Student: The target is an antibiotic biosynthesis monooxygenase from Evansella: MFVTLRKMVVTEGNGDKVTERFGSPGVIEEQEVFVDLTVMKQKAKRGEEEVIVLMRWESEQHWKQWEKSEVHIAMHKANLGKPKPEYIISAEGGRYEVQAVKTAAEK

The starting nanobody is: QVQLVESGGGLVQPGGRLRLSCAASGFTFKFFMMQWYRQSPGTERELVAAIRYKSGKTDYGDSVKGRFTISRDNAKTTVYLEMNSLKPEDTATYYCSAKTLPDEYWGRGTQVTVSS

In silico complex, binder last:
Amino acid sequence: MFVTLRKMVVTEGNGDKVTERFGSPGVIEEQEVFVDLTVMKQKAKRGEEEVIVLMRWESEQHWKQWEKSEVHIAMHKANLGKPKPEYIISAEGGRYEVQAVKTAAEK
Amino acid sequence: QVQLVESGGGLVQPGGRLRLSCAASGFTFKFFMMQWYRQSPGTERELVAAIRYKSGKTDYGDSVKGRFTISRDNAKTTVYLEMNSLKPEDTATYYCSAKTLPDEYWGRGTQVTVSS
């Protein structure tokens, strides 16, 4: 199991724009190697809002297949020259190999 | 550069029909999910219809289900909205949208007015 993570910090009142963009139906759900996507918004402590997008892939090899896919390349080509939204203060990414998963015990 | 150009809007009487078109350029159309949204003054944009790139599965807003049909022609790089049994509440600016993760692209919109 391979995970990519993106953390975005946005201006106050704009967190829902990010959660809607990633949480609404899109292209990624139709990729065979894709497992799921989780969108999380930090409970507010300040004016700025934090959103995390966690994407799960069956393996790192499957993530690399996505990265090299015609669909992904077409997405990047379409995005050339598009300015970043003004409400995004920062964005950070990460890639992780899943080491363990614990599930709730039944009974 | 991504461009989406809507056409086919206009004034129509209740019970009438219209066909909207959205001509797309500047991207590989067949790999994008395509959508129609609409917005009336004083309201938020609402999803009208969506069509997926791979499966071709369609989804509709509850208020238009059974009356509107979305379709796409990948060879012509065009998405359509067939609107039947139009009602005054369908009056809005209709927007074409192309969606990828996480990016959205929008047309300028076409006005549909349903009035007697």

How does it sit?

Tutor: Numbering each chain sequentially, its CDR1 residues Phe31 and Phe32 lie against the target helix around Ala74. In CDR2, Arg52, Tyr53, Lys54 and Ser55 surround target Glu30. CDR3 makes contacts from Lys99 to Tyr105, with Leu101 among hydrophobic side chains and Asp103 pairing with target Arg21 and Lys82. All structures and binding effects here are computed, not measured.

Student: What if the first step takes the binder's lysine 99 to leucine and tyrosine 105 to threonine?

Tutor: Predicted binding is sharply reduced. No reliable pose emerges, but leucine cannot reproduce lysine's hydrogen bonds to target Ser24 and Pro25, and threonine may fall short of target Ala78.

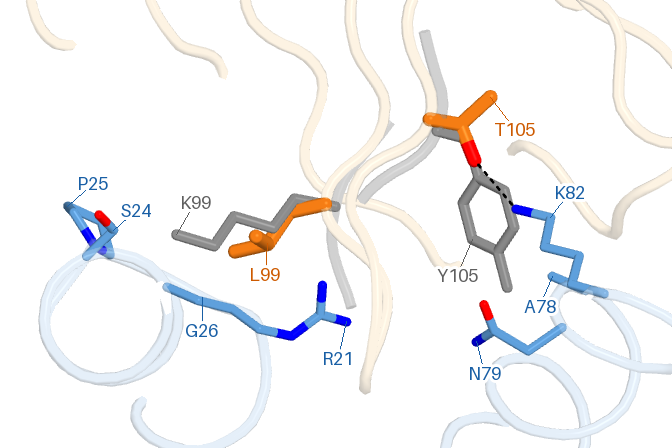
Lysine 99 to leucine and tyrosine 105 to threonine, with old side chains gray, new ones orange, and target residues, including Ser24 and Ala78, blue. In every panel, a dashed line is a polar contact in that particular model; the description keeps to bonds found in a majority of the models.

Student: And phenylalanine 31 to glutamate with arginine 52 to tyrosine?

Tutor: That is expected to hurt badly. The placement is uncertain, but adding negative charge near target Glu70 and removing positive charge near target Glu30 both look unfavorable.

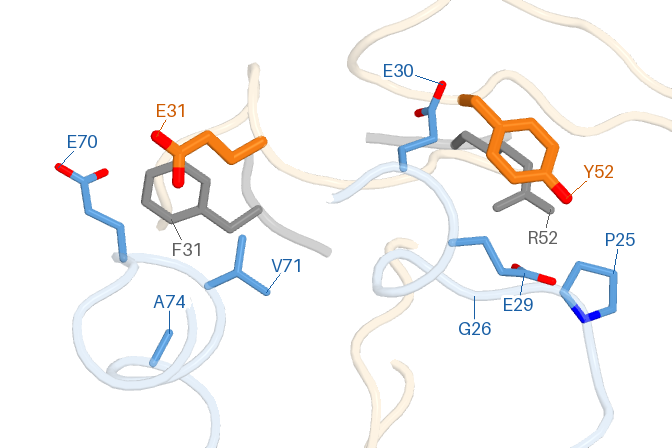
Phenylalanine 31 to glutamate and arginine 52 to tyrosine, with target Glu30 and Glu70.

Student: Phenylalanine 32 to glutamate, with tyrosine 105 to threonine?

Tutor: The design is far less likely to bind, by the model, and has no dependable pose. Both rings cover target Ala78, so polar replacements probably suit that surface poorly.

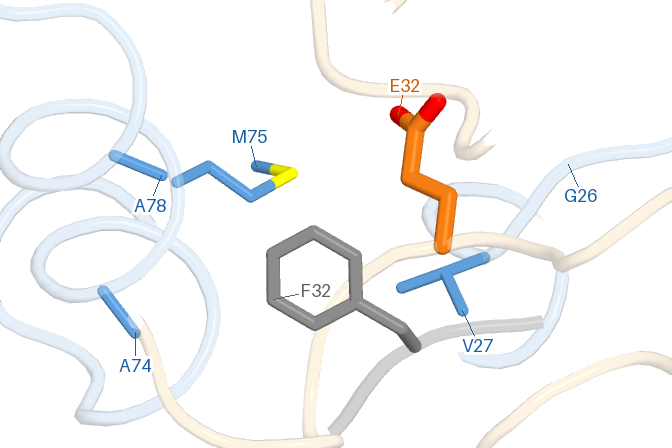
Phenylalanine 32 to glutamate, with target Ala74 and Ala78.

Student: How about threonine 28 to aspartate in CDR1 and proline 102 to tyrosine?

Tutor: Predicted binding is improved, making this the running best. Position 28 only grazes target Ala74 either way. Tyr102 keeps the backbone hydrogen bond to target Arg21 and trades contact with target Phe22 for His72 and Met75. The larger ring may fill space better, though neither replacement is tested alone.

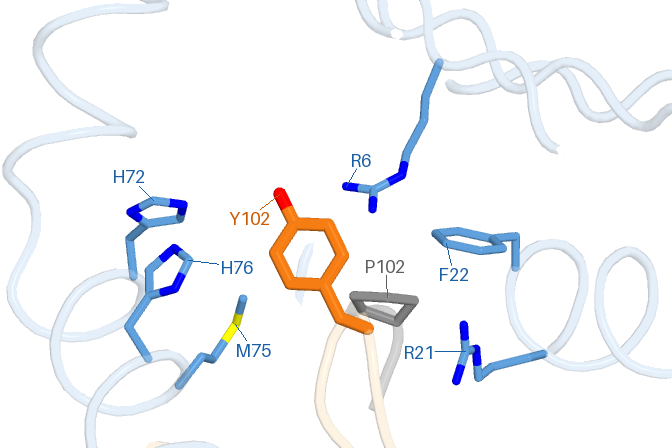
Proline 102 to tyrosine, with target Arg21, His72 and Met75.

Student: From there, tyrosine 53 to histidine and threonine 100 to valine?

Tutor: They are predicted to impair binding. Val100 gains a backbone hydrogen bond to target Val27, but His53 lacks tyrosine's bond to target Gln31, and binder Lys54 leaves target Glu30. The CDR2 losses may outweigh the gain.

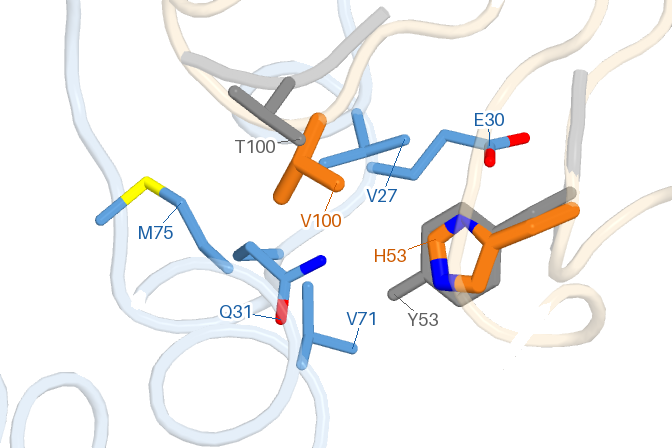
Tyrosine 53 to histidine and threonine 100 to valine, with target Val27 and Gln31.

Student: What about methionine 33 to proline in CDR1 and tyrosine 105 to phenylalanine?

Tutor: This is expected to help greatly, and both join the running best. Position 33 shifts from target Pro25 and Gly26 to Gly26 and Val27. Phe105 gives up tyrosine's hydrogen bonds but rests against target Ala78, Asn79 and Lys82, while framework Tyr37 gains a hydrogen bond to target Glu20. Proline may stiffen the loop, but the credit belongs to the pair.

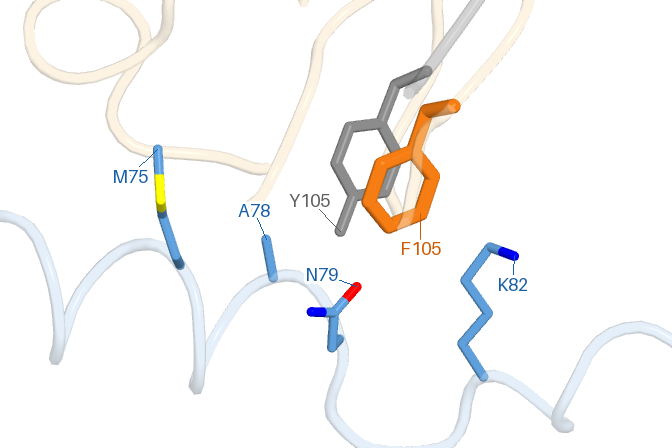
Tyrosine 105 to phenylalanine, with target Ala78, Asn79 and Lys82.

Student: Next, threonine 100 to serine and leucine 101 to valine?

Tutor: Predicted binding is reduced. Ser100 loses the hydrogen bond to target Asn79, and Val101 no longer reaches target Ile28 or Met55. Binder Tyr102 also leaves target Arg6, Phe22 and Met55, its partners in the running best. The smaller side chains probably underfill the site.

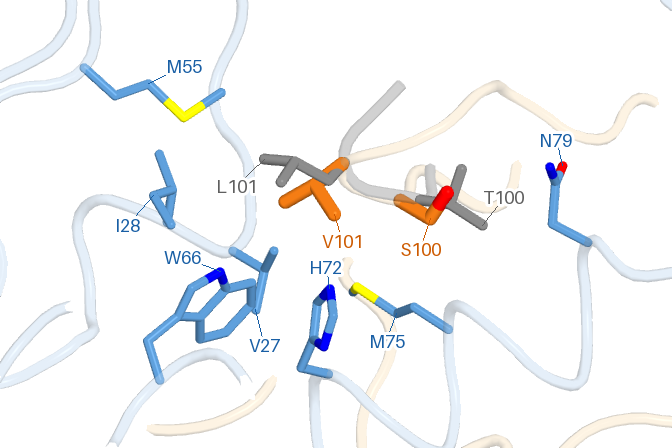
Threonine 100 to serine and leucine 101 to valine, with target Ile28, Met55 and Asn79.

Student: Aspartate 103 to threonine, plus phenylalanine 105 to valine?

Tutor: By the model, that is much less likely to bind. The salt bridge to target Lys82 becomes a hydrogen bond, and valine loses the ring's contacts with target Ala78 and Asn79. Both charge and coverage may matter.

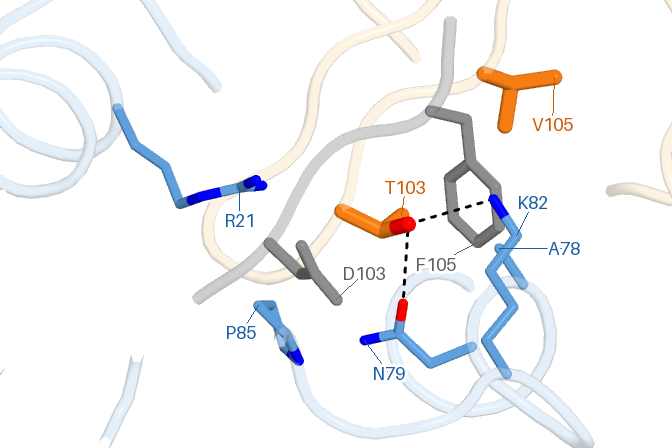
Aspartate 103 to threonine and phenylalanine 105 to valine, with target Ala78 and Lys82.

Student: What of lysine 99 to histidine and tyrosine 102 to aspartate?

Tutor: They are predicted to impair binding severely. Lys99 hydrogen-bonds to the target backbone at Arg21, Ser24 and Pro25, whereas histidine hardly makes contact. Asp102 gains a salt bridge to target Arg6, apparently too little to offset those bonds and the missing ring.

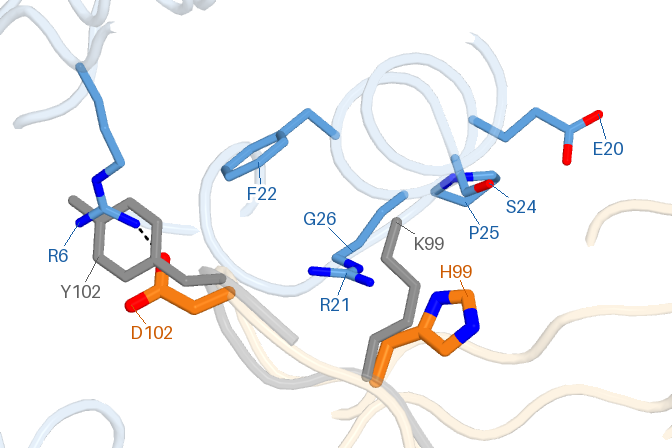
Lysine 99 to histidine and tyrosine 102 to aspartate, with target Arg6 and Ser24.

Student: And lysine 54 to glycine with tyrosine 102 to asparagine?

Tutor: Predicted binding is greatly reduced. Gly54 loses the backbone bond to target Glu30, perhaps through added flexibility. Asn102 keeps its backbone bond to target Arg21 but none of the ring's packing.

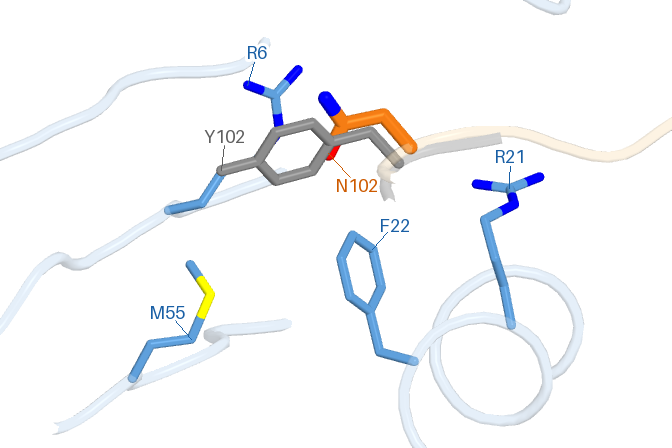
Tyrosine 102 to asparagine, with target Arg6, Phe22 and Met55.

Student: Leucine 101 to methionine and aspartate 103 to phenylalanine?

Tutor: This step is expected to hurt considerably. Met101 exchanges target Met55 for Phe22. Phe103 lies along the target helix at Met75, Ala78 and Asn79 but cannot form the salt bridge, so extra hydrophobic contact seems a poor substitute.

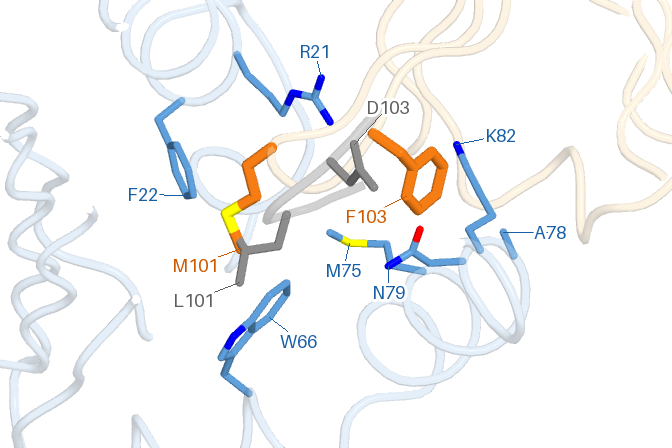
Leucine 101 to methionine and aspartate 103 to phenylalanine, with target Phe22, Met75 and Lys82.

Student: How about tyrosine 53 to tryptophan and aspartate 103 to leucine?

Tutor: The model makes binding far less likely. Trp53 swaps a hydrogen bond to target Gln31 for one to the Val27 backbone. Leu103 gives up the pairing with target Lys82, and binder Lys99 loses bonds to the target backbone. Any of these could contribute.

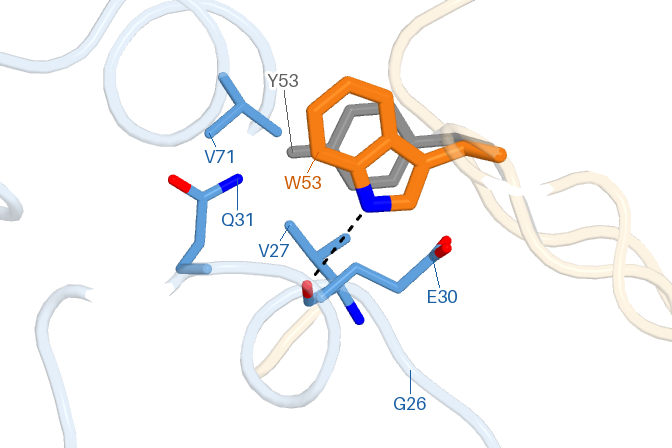
Tyrosine 53 to tryptophan, with target Val27 and Gln31.

Student: Phenylalanine 31 to asparagine, with phenylalanine 105 to tyrosine?

Tutor: Predicted binding is steeply reduced, with no trustworthy pose. Asparagine probably cannot replace the ring against target Val71 and Ala74, though restoring the hydroxyl at 105 may also cost something.

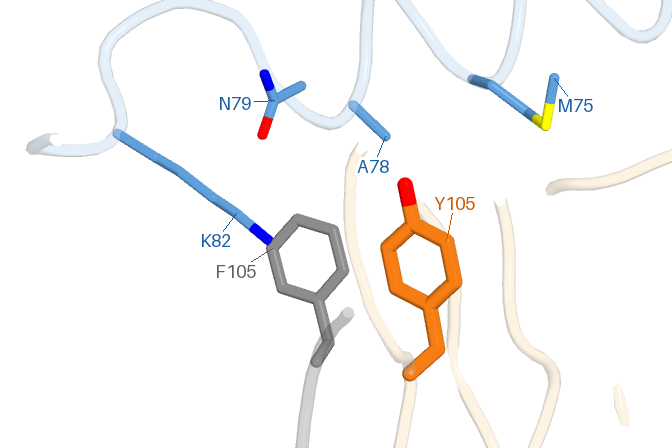
Phenylalanine 105 to tyrosine, with target Ala78 and Asn79.

Student: What about lysine 54 to histidine and serine 55 to alanine?

Tutor: They are expected to hurt a great deal. His54 preserves lysine's contacts, but Ala55 loses both backbone and side-chain hydrogen bonds to target Glu30. That suggests the hydroxyl matters, without isolating it.

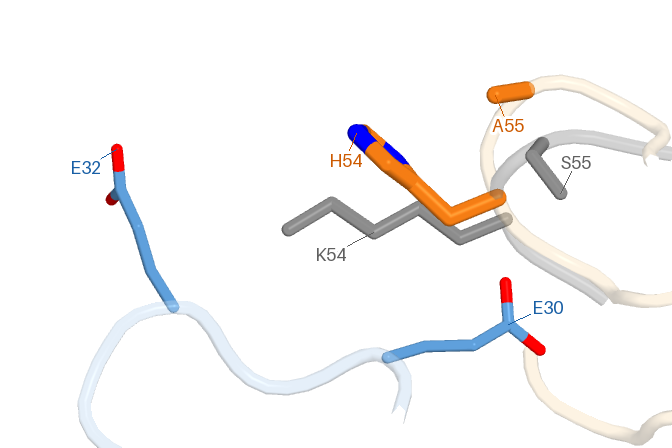
Lysine 54 to histidine and serine 55 to alanine, with target Glu30 and Glu32.

Student: Serine 55 to asparagine and leucine 101 to lysine?

Tutor: That pair is predicted to impair binding heavily. With no settled pose, I can only infer that a charge is unwelcome among target Ile28, Met55 and Trp66, and that asparagine may fit target Glu30 poorly.

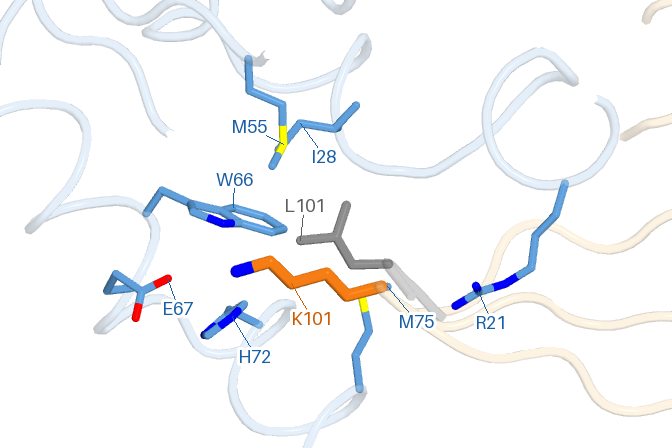
Leucine 101 to lysine, with target Ile28, Met55 and Trp66.

Student: And phenylalanine 31 to methionine with arginine 52 to lysine?

Tutor: This design is much less likely to bind, by the model, and its placement is unresolved. Hydrophobicity and charge are conserved, so shape may matter: a flat ring against the helix, or arginine's broad tip pairing with target Glu29.

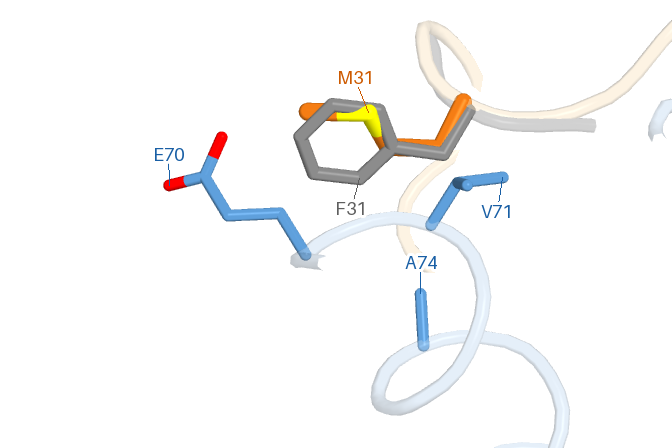
Phenylalanine 31 to methionine, with target Glu70, Val71 and Ala74.

Student: Lysine 99 to tryptophan, plus tyrosine 102 to valine?

Tutor: Predicted binding is strongly reduced. Trp99 touches target Glu20, Arg21 and Ser24 without lysine's hydrogen bonds, and Val102 retains only its backbone bond. Bulk at 99 apparently cannot cover these losses.

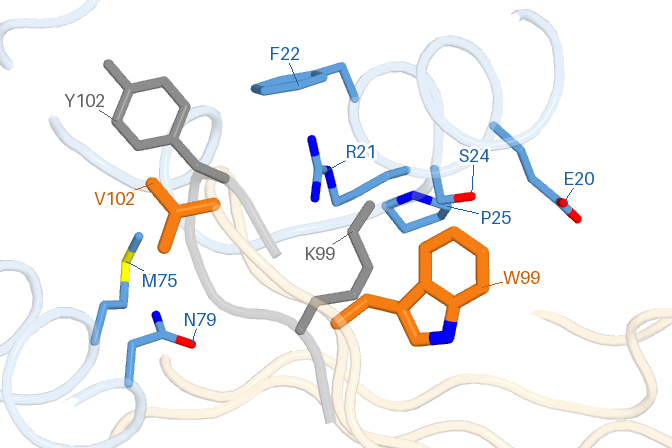
Lysine 99 to tryptophan and tyrosine 102 to valine, with target Arg21, Phe22 and Ser24.

Student: What of serine 55 to threonine and tyrosine 102 to leucine?

Tutor: They are expected to hurt. Thr55 keeps the bonds to target Glu30, and Leu102 still meets target Arg6 and Phe22 but misses Met55. Keeping most contacts may explain why the cost is smaller than in other steps replacing Tyr102.

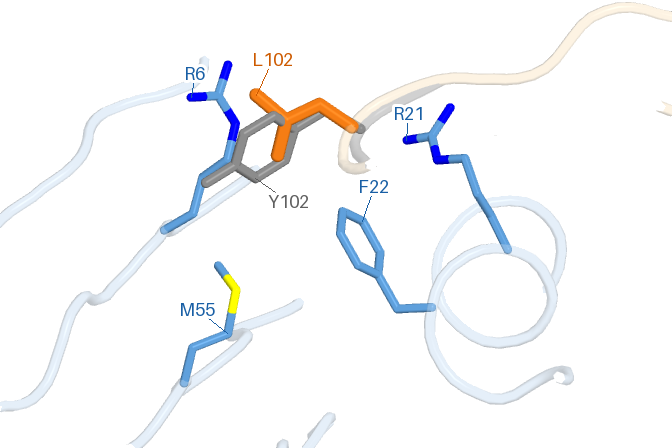
Tyrosine 102 to leucine, with target Arg6, Phe22 and Met55.

Student: Which design is best overall?

Tutor: The one carrying Asp28, Pro33, Tyr102 and Phe105: QVQLVESGGGLVQPGGRLRLSCAASGFDFKFFPMQWYRQSPGTERELVAAIRYKSGKTDYGDSVKGRFTISRDNAKTTVYLEMNSLKPEDTATYYCSAKTLYDEFWGRGTQVTVSS

Its predicted binding is greatly improved over the start, though the modelled interface is only moderately certain.

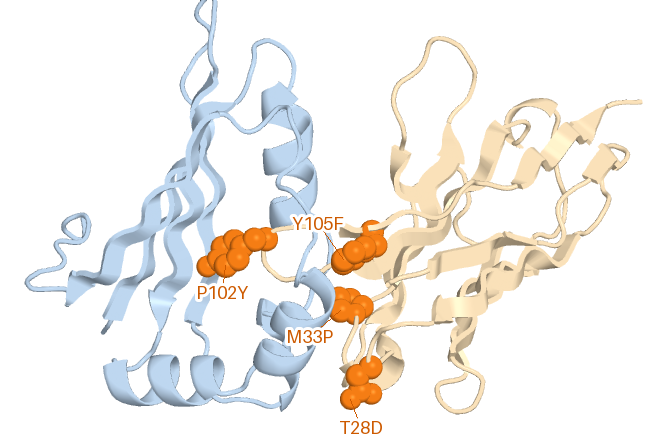
The final complex, with the target pale blue, the binder pale orange and side chains differing from the start as orange spheres.

Student: So what does this target want from a binder?

Tutor: Replacements come in pairs, so individual preferences are inferences. In CDR3, the predictions favor Lys99 for bonding to the target backbone, Thr100 for reaching target Asn79, Leu101 and Tyr102 for filling the hydrophobic site, and Asp103 opposite target Lys82. They favor phenylalanines at 31, 32 and 105 along the helix, with Pro33 accompanying Phe105. In CDR2, they favor Arg52, Tyr53 and a small hydroxyl side chain at 55 around target Glu29, Glu30 and Gln31. They disfavor shrinking the rings, putting charge on hydrophobic surfaces, and trading the polar contacts of Lys99 or Asp103 for bulk.